# Minibinder mutations against an SprT family metalloprotease

The target is an SprT family zinc-dependent metalloprotease from Actinomycetes.

Target sequence: MNLSDAHALATHLVRHHGLTGWSVGWDNARRRAGLCRHQNRMISLSRHLVALYDAEQVREVVLHEIAHALVGPAHQHDAVWRATARRIGCTGRREIPPDAPRPPAPWVGRCPRGHEFERFRRPPGPASCSACSARFDQRFLIEWHRRGVGGTT

Starting binder: MKKKKRYYLQYGNKLEDSYGYYIGPKKKYYNETILISLKTKKAAEKEKKELEDDDDPKIIKEYEEDQ

In silico complex, binder last:
Amino acid sequence: MNLSDAHALATHLVRHHGLTGWSVGWDNARRRAGLCRHQNRMISLSRHLVALYDAEQVREVVLHEIAHALVGPAHQHDAVWRATARRIGCTGRREIPPDAPRPPAPWVGRCPRGHEFERFRRPPGPASCSACSARFDQRFLIEWHRRGVGGTT
Amino acid sequence: MKKKKRYYLQYGNKLEDSYGYYIGPKKKYYNETILISLKTKKAAEKEKKELEDDDDPKIIKEYEEDQ
């Protein structure tokens, strides 16, 4: 979707749902389409992901974040948030469907216990799996490999 | 032999009220973080700044090692 059109759509939805004093901003996230910044009264949208989306997908992102703004910061994705999201026309999904367009993460990591990670940047130093140990631990170093072509499966 | 300071940068923290793609270990949606060992505070601060948009990176530890 054209970014100016997406911003206009998002601004309209924010006003329509009575979020007085809220603004719409942009960020550079590649795996997060939207974020509700409660302290700043701002809904932040990924310019990279919104550029890949149609209007229906952008509307879904915006309503998801509007639901967070309406219920306040104590709810995350609980039943109160979900009821509000569905009432205003959002699906109430916690995560973007895996078939939605996104840039592939070029780096895949695996720890010795089989935990897998995806990164857009290779870590600039040794990395350990925090699922295996809360502290940096050389026993659980992550091995990084560049992803092959065609990562739909 | 001198003790060395190490800086650990935690990646993969998810911001609460957000909408994103699943990225991380196959069976875990939470605590899908990694800990990066960096030699200097300056290197840790530089990498933290590069990641602020995608992750909520934190410099979580500074300690000395005997070498």

All structures and binding changes here are a model's predictions for each variant, not measurements.

## I34R and K61V

Binder Ile34, on strand 3, rests against target Phe117, Arg119, Ile142 and Trp144, while binder Lys61 grazes target Ala134. What do arginine and valine do here?

Prediction: The mutant comes out behind, leaving the starting design as the incumbent. It has no reliably modelled pose, so contacts cannot explain the loss.

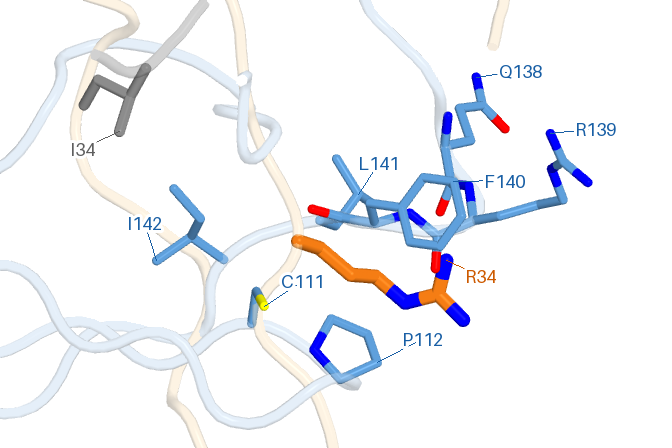
I34R laid onto the earlier pose, with the old side chain gray, the new one orange, and target residues including Phe140 and Ile142 blue. Dashes in these pictures mark polar contacts in a single prediction; the discussion ignores those that don't recur across predictions.

## L15Y and I34V

Binder Leu15, in a loop, brushes target Arg32, and binder Ile34 occupies its largely hydrophobic patch. What if the first grows and the second shrinks?

Prediction: The pair is predicted to be harmless, and the incumbent stays. Tyr15 lies against target Arg32 and Leu35, while Val34 keeps only target Phe117 and Ile142. Gain and loss may cancel.

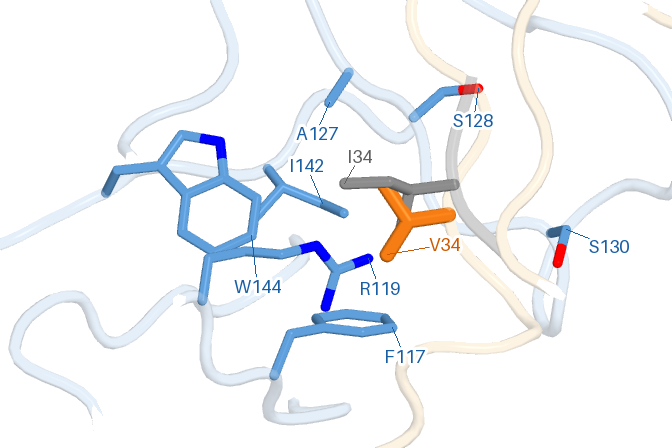
I34V among target Phe117, Arg119, Ile142 and Trp144.

## L15V and P25R

In the binder's loops, Leu15 only skims target Arg32, and Pro25 has no lasting partner. Do valine and arginine change anything?

Prediction: The mutant comes out level and is set aside. Neither new residue holds a target contact, which probably explains the tie.

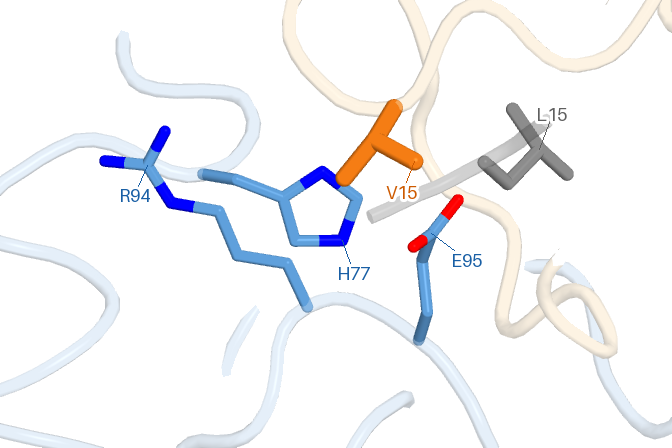
L15V near target His77, Arg94 and Glu95, with the old binder laid onto the new pose.

## Y21L

Binder Tyr21, on strand 2, nestles among target Arg31, Leu49, Ile96 and Arg102. It pairs backbones with that Arg31 and hydrogen-bonds to target Tyr53 and the Pro101 backbone. How does leucine compare?

Prediction: Y21L is predicted to be harmful and is dropped. No dependable pose emerges, but leucine plausibly misses tyrosine's broad ring and hydrogen-bonding hydroxyl.

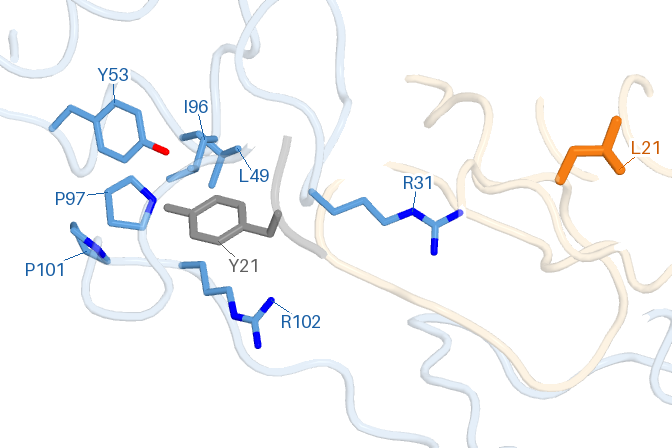
Y21L laid onto the earlier pose, near target Arg31, Leu49, Tyr53 and Ile96.

## I34L

Binder Ile34 contacts target Phe117, Arg119, Ile142 and Trp144. Does its branching matter?

Prediction: Leucine ties with the incumbent, which stays. It keeps all those partners except Arg119, suggesting that the patch accepts more than one aliphatic shape.

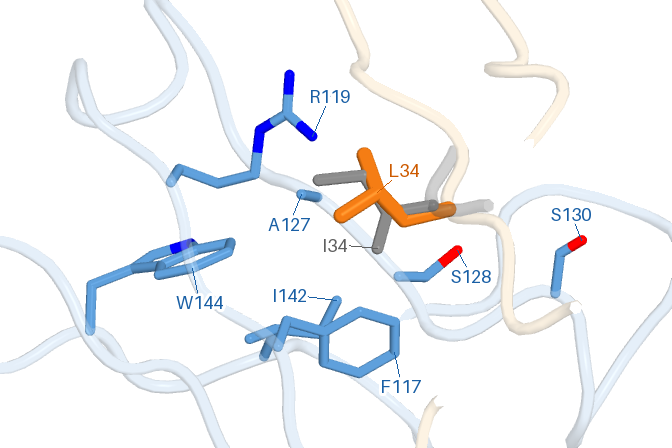
I34L beside target Phe117, Ile142 and Trp144.

## G12V and Y30E

Binder Gly12, on strand 1, just reaches target Arg119, while the binder's loop residue Tyr30 has no stable contact. What follows from adding bulk and charge?

Prediction: Modelled binding hardly changes, and neither mutation is kept. Neither new residue engages the target steadily, so both positions seem peripheral.

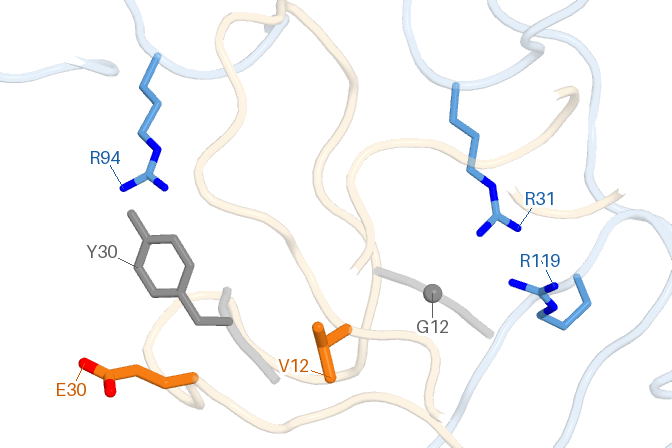
Y30E and G12V with target Arg31, Arg94 and Arg119.

## E16S and Y19Q

In one binder loop, Glu16 brushes target Gln76, and Tyr19 fills a pocket of target Glu60, Val61, His64, Arg94, Glu95 and Ile96. The tyrosine's backbone bonds to target Ala33, Gly34 and Glu65. How do smaller polar residues fare?

Prediction: The mutant finishes about even and is not adopted. Ser16 has no steady partner, Gln19 merely grazes target Arg32 and Leu35, and binder Leu35 loses target Ser130. The contacts do not explain why this costs so little.

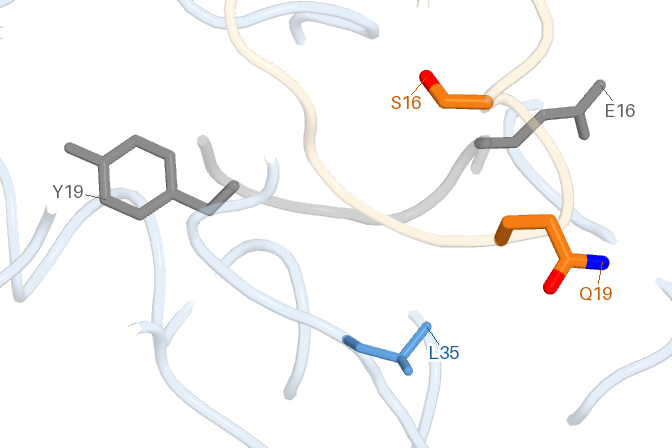
Y19Q and E16S near target Leu35, with the old binder laid onto the new pose.

## D17T and L35F

The binder's loop residue Asp17 lightly touches the target around Cys36 and His68. Binder Leu35, on strand 3, pairs backbones with target Ser128 and leans on target Ser130, Arg135 and Phe136. What do threonine and phenylalanine bring?

Prediction: Together they are predicted to be neutral, so the incumbent stands. Thr17 bonds to target Cys36 and meets target His38 and His68, while Phe35 adds target Ala134. Extra contacts need not mean stronger predicted binding.

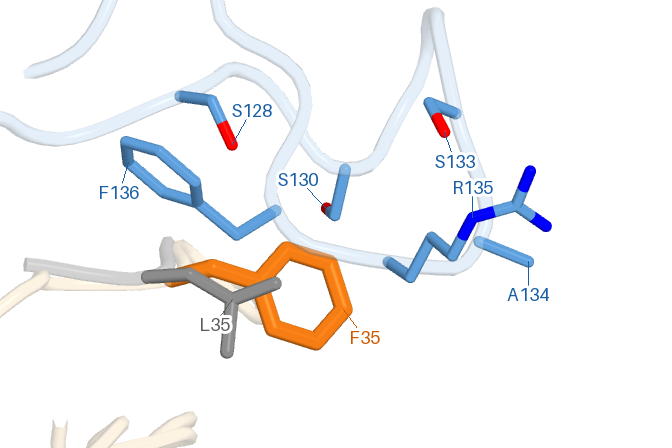
L35F beside target Ser130, Ala134, Arg135 and Phe136.

## L15P and T33I

Binder Leu15 skims target Arg32, and binder Thr33, in the loop before strand 3, bonds through its backbone to target Ser130. How do proline and isoleucine perform?

Prediction: The result is a draw, and neither is retained. Pro15 gains target His77 and Glu95. Ile33 trades one backbone bond for packing against target Ser130, which binder Leu35 releases, so the effects may offset.

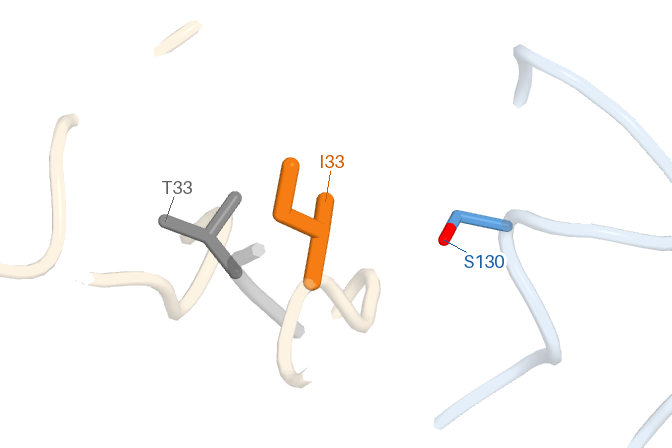
T33I next to target Ser130.

## E50A and D55Q

Glu50, on the binder's helix, grazes target Arg121, while binder Asp55, in the following loop, forms a salt bridge with target Arg31. What happens without these charges?

Prediction: Their removal is predicted to be harmless but is not carried forward. Ala50 still grazes its partner and Gln55 disengages. A new salt bridge from binder Glu32 to target Arg119 may compensate.

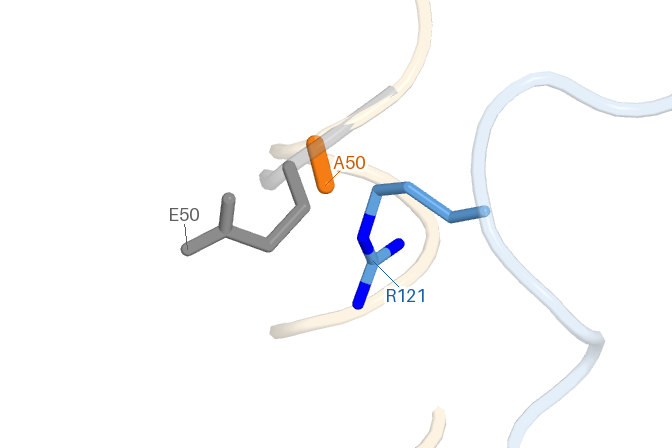
E50A next to target Arg121.

## I34R

Binder Ile34 sits against target Phe117, Arg119, Ile142 and Trp144. What does arginine do without K61V?

Prediction: It comes out level, and the incumbent remains. The pose shifts, with Arg34 near the like-charged target Arg31 and its backbone bonded to target Arg119. Binder Leu35 loses its pairing with target Ser128, but new contacts, including a salt bridge from binder Lys27 to target Glu95, may make up for it. The earlier loss therefore seems to involve K61V or the combination.

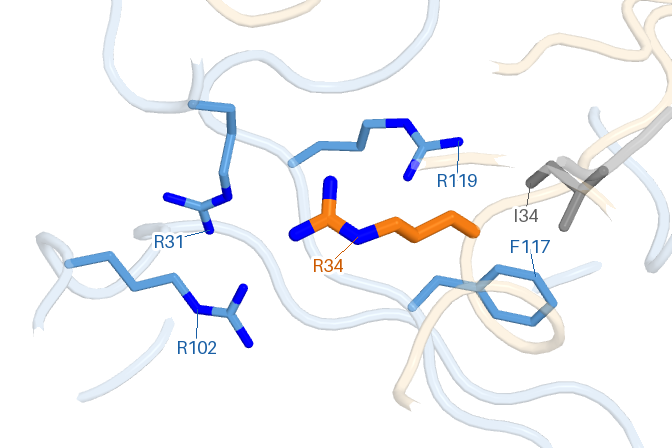
I34R near target Arg31, Phe117 and Arg119, with the old binder laid onto the new pose.

## D53Q

Asp53, at the end of the binder's helix, rests on target Asn28. How does a longer, neutral side chain do?

Prediction: D53Q comes out ahead and becomes the incumbent. Gln53 has no lasting target contact, but binder Asp54 gains a salt bridge with target Arg121. The benefit may be indirect, through a repositioned loop.

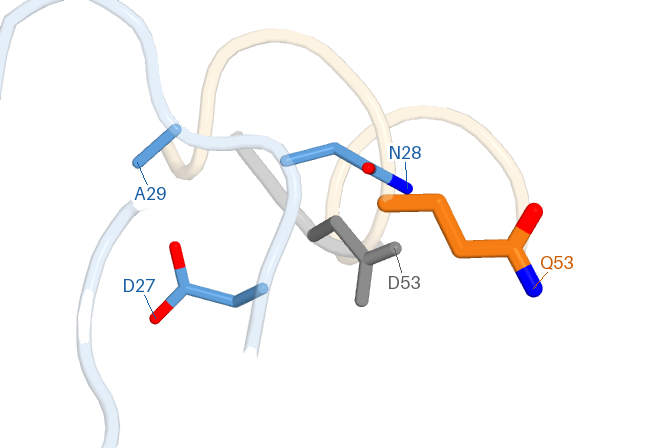
D53Q near target Asp27, Asn28 and Ala29.

## E47I

Glu47, on the binder's helix, forms a salt bridge with target Arg121 and lies against target Pro124. What if it turns hydrophobic?

Prediction: The mutant falls behind and is discarded. Ile47 still meets the proline but cannot pair with the arginine, a likely cause. Binder Leu38 also loses target Pro124, and binder Tyr63 loses its bond to target Phe136.

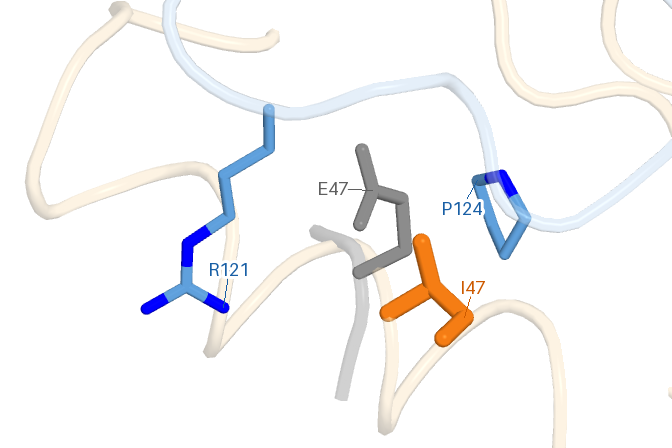
E47I beside target Arg121 and Pro124.

## I34L and Y63Q

Binder Ile34 occupies the patch around target Phe117. Binder Tyr63, on strand 4, lies along target Arg135 and hydrogen-bonds to the backbone of target Phe136. How do leucine and glutamine compare?

Prediction: The pair is predicted to be harmful and is not kept. Leu34 touches target Ala127, Ile142 and Trp144, while Gln63 loses both of tyrosine's contacts. Since I34L alone is neutral in the starting design, Y63Q is the likelier cause.

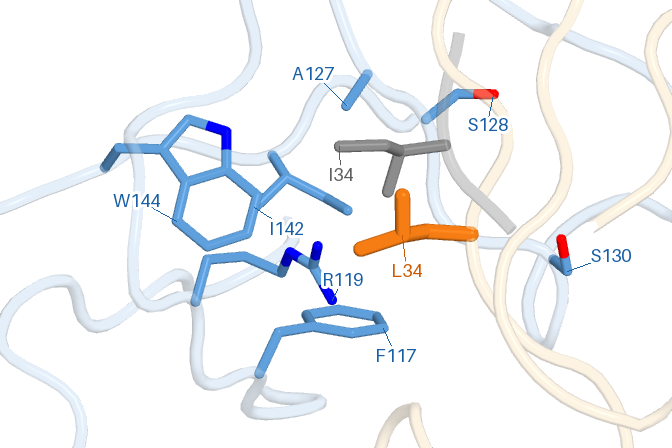
I34L among target Phe117, Ala127, Ile142 and Trp144.

## E32M and T33I

Just before strand 3, binder Glu32 touches target Phe117 and bonds through its backbone to target Arg119. Binder Thr33 hydrogen-bonds to target Ser130 through backbone and side chain. What if both become nonpolar?

Prediction: This mutant lands far behind the incumbent. Met32 adds target Ala131, Ile33 holds target Ser130 without a hydroxyl bond, and binder Tyr63 loses its bond to target Phe136. Lost polarity may matter, but T33I is tolerated alongside L15P, and the contacts do not explain so large a drop.

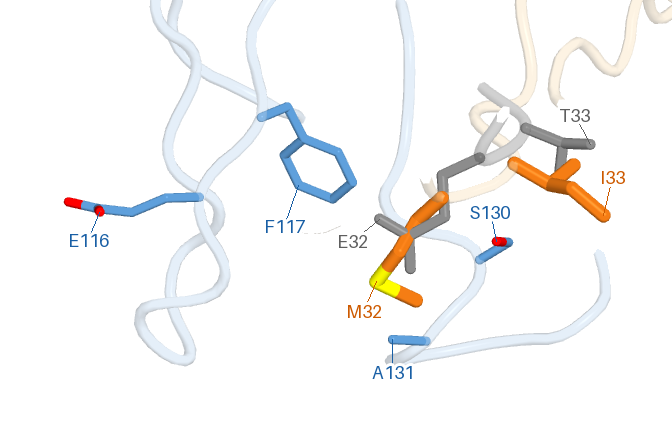
E32M and T33I with target Phe117, Ser130 and Ala131.

## N13I and L35I

Binder Asn13, on strand 1, has no steady partner. Binder Leu35 pairs with target Ser128 and contacts target Ser130, Arg135 and Phe136. What does isoleucine do at both sites?

Prediction: The pair is predicted to be helpful and joins D53Q in the incumbent. Ile13 brushes target Arg31 and Arg119, and Ile35 keeps leucine's contacts. Binder Asp54 and Lys61 gain bonds to the backbones of target Arg30 and Ala134, respectively. Isoleucine's preference for strands may help, though neither mutation can be credited alone.

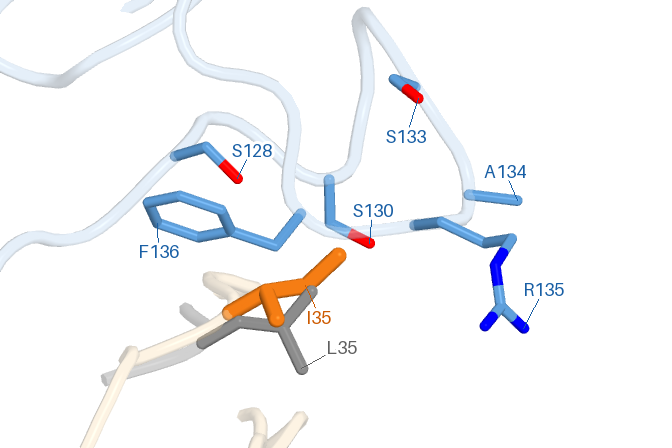
L35I beside target Ser128, Ser130, Arg135 and Phe136.

## D54R

The binder's loop residue Asp54 pairs backbones with target Arg30 and forms a salt bridge with target Arg121. What does reversing its charge do?

Prediction: Computed binding is about the same, and the incumbent holds. Arg54 sits near both like-charged arginines, and the pose shifts, with binder Tyr21 entering the pocket at target Val61 as binder Tyr19 withdraws. That rearrangement may offset the repulsion.

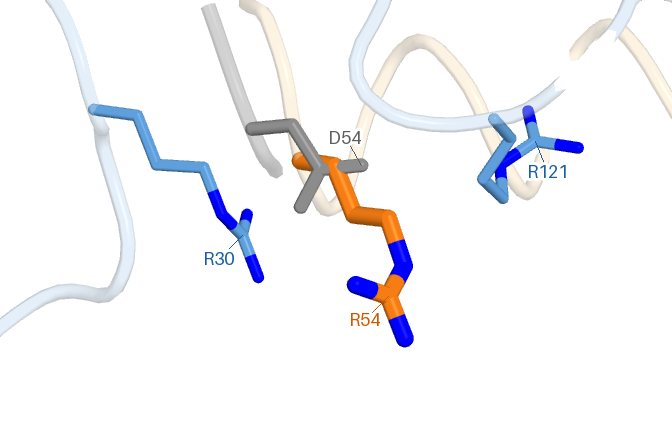
D54R near target Arg30 and Arg121.

## D17Y and P57E

The binder's loop residue Asp17 now rests on target Gln76, while binder Pro57, on strand 4, has no stable contact. How do tyrosine and glutamate fare?

Prediction: The mutant comes out ahead and takes over as incumbent. Tyr17 only skims target His77, whereas Glu57 forms a salt bridge with target Arg119. Elsewhere, binder Ser18 gains a bond to target His77, and binder Glu50 loses a bridge to target Arg121. The new charge pair is a plausible contributor, but no mutant isolates it.

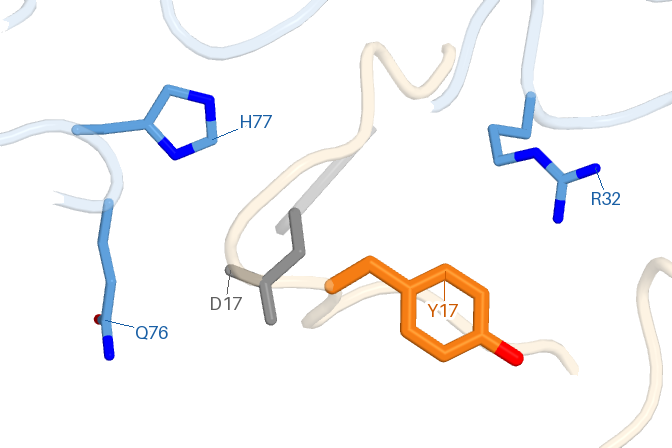
D17Y near target Arg32, Gln76 and His77.

## S37P and E47A

Binder Ser37, on strand 3, pairs backbones with target Pro126 and touches target Phe136. The binder's helical Glu47 engages target Arg121 and Pro124. What do proline and alanine change?

Prediction: They are predicted to be harmful and are dropped. Pro37 touches both of serine's partners but lacks the amide hydrogen for the backbone bond, and Ala47 loses contact. Either loss could contribute, and the second echoes E47I.

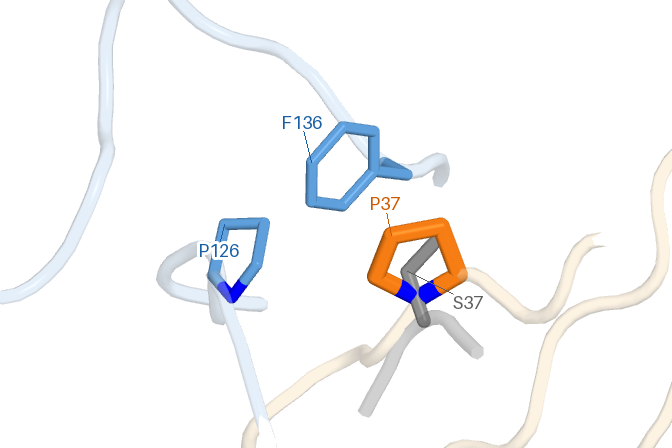
S37P beside target Pro126 and Phe136.

## What the predictions favor

The best design carries N13I, D17Y, L35I, D53Q and P57E, and comes out far ahead of the start in the prediction, with a confidently modelled interface.

Final binder: MKKKKRYYLQYGIKLEYSYGYYIGPKKKYYNETIIISLKTKKAAEKEKKELEQDDDEKIIKEYEEDQ

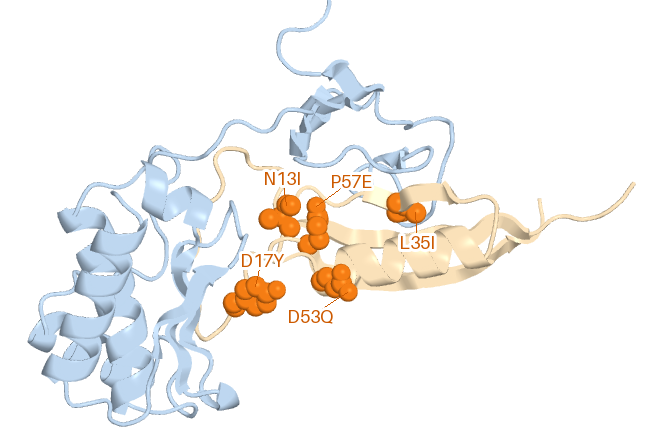
The final complex, with the target pale blue, the binder pale orange and the mutated side chains as orange spheres.

The predictions favor a binder strand that pairs with the target backbone at Pro126, Ser128 and Ser130. Aliphatic side chains suit binder positions 34 to 36, all isoleucine in the best design, with some freedom of shape at 34 and 35.

Tyrosine is favored at binder position 21 and probably 63. In the final pose, Tyr21 fills the pocket around target Val61 and His64 that Tyr19 holds at the start. Binder Tyr19 moves to target His38 and His68, and binder Ile23 covers target Leu49.

Acidic binder residues complement the target's arginines: Glu47 meets Arg121, Glu32 and Glu57 meet Arg119, and Glu65 meets Arg135. Placement seems to matter more than total charge, since glutamine beats aspartate at binder position 53.

The clearest binder changes to avoid are leucine at 21 and losing the acid at 47. On the less certain evidence of paired mutations, the predictions also disfavor proline at 37, glutamine at 63, I34R with K61V, and especially nonpolar residues at both 32 and 33.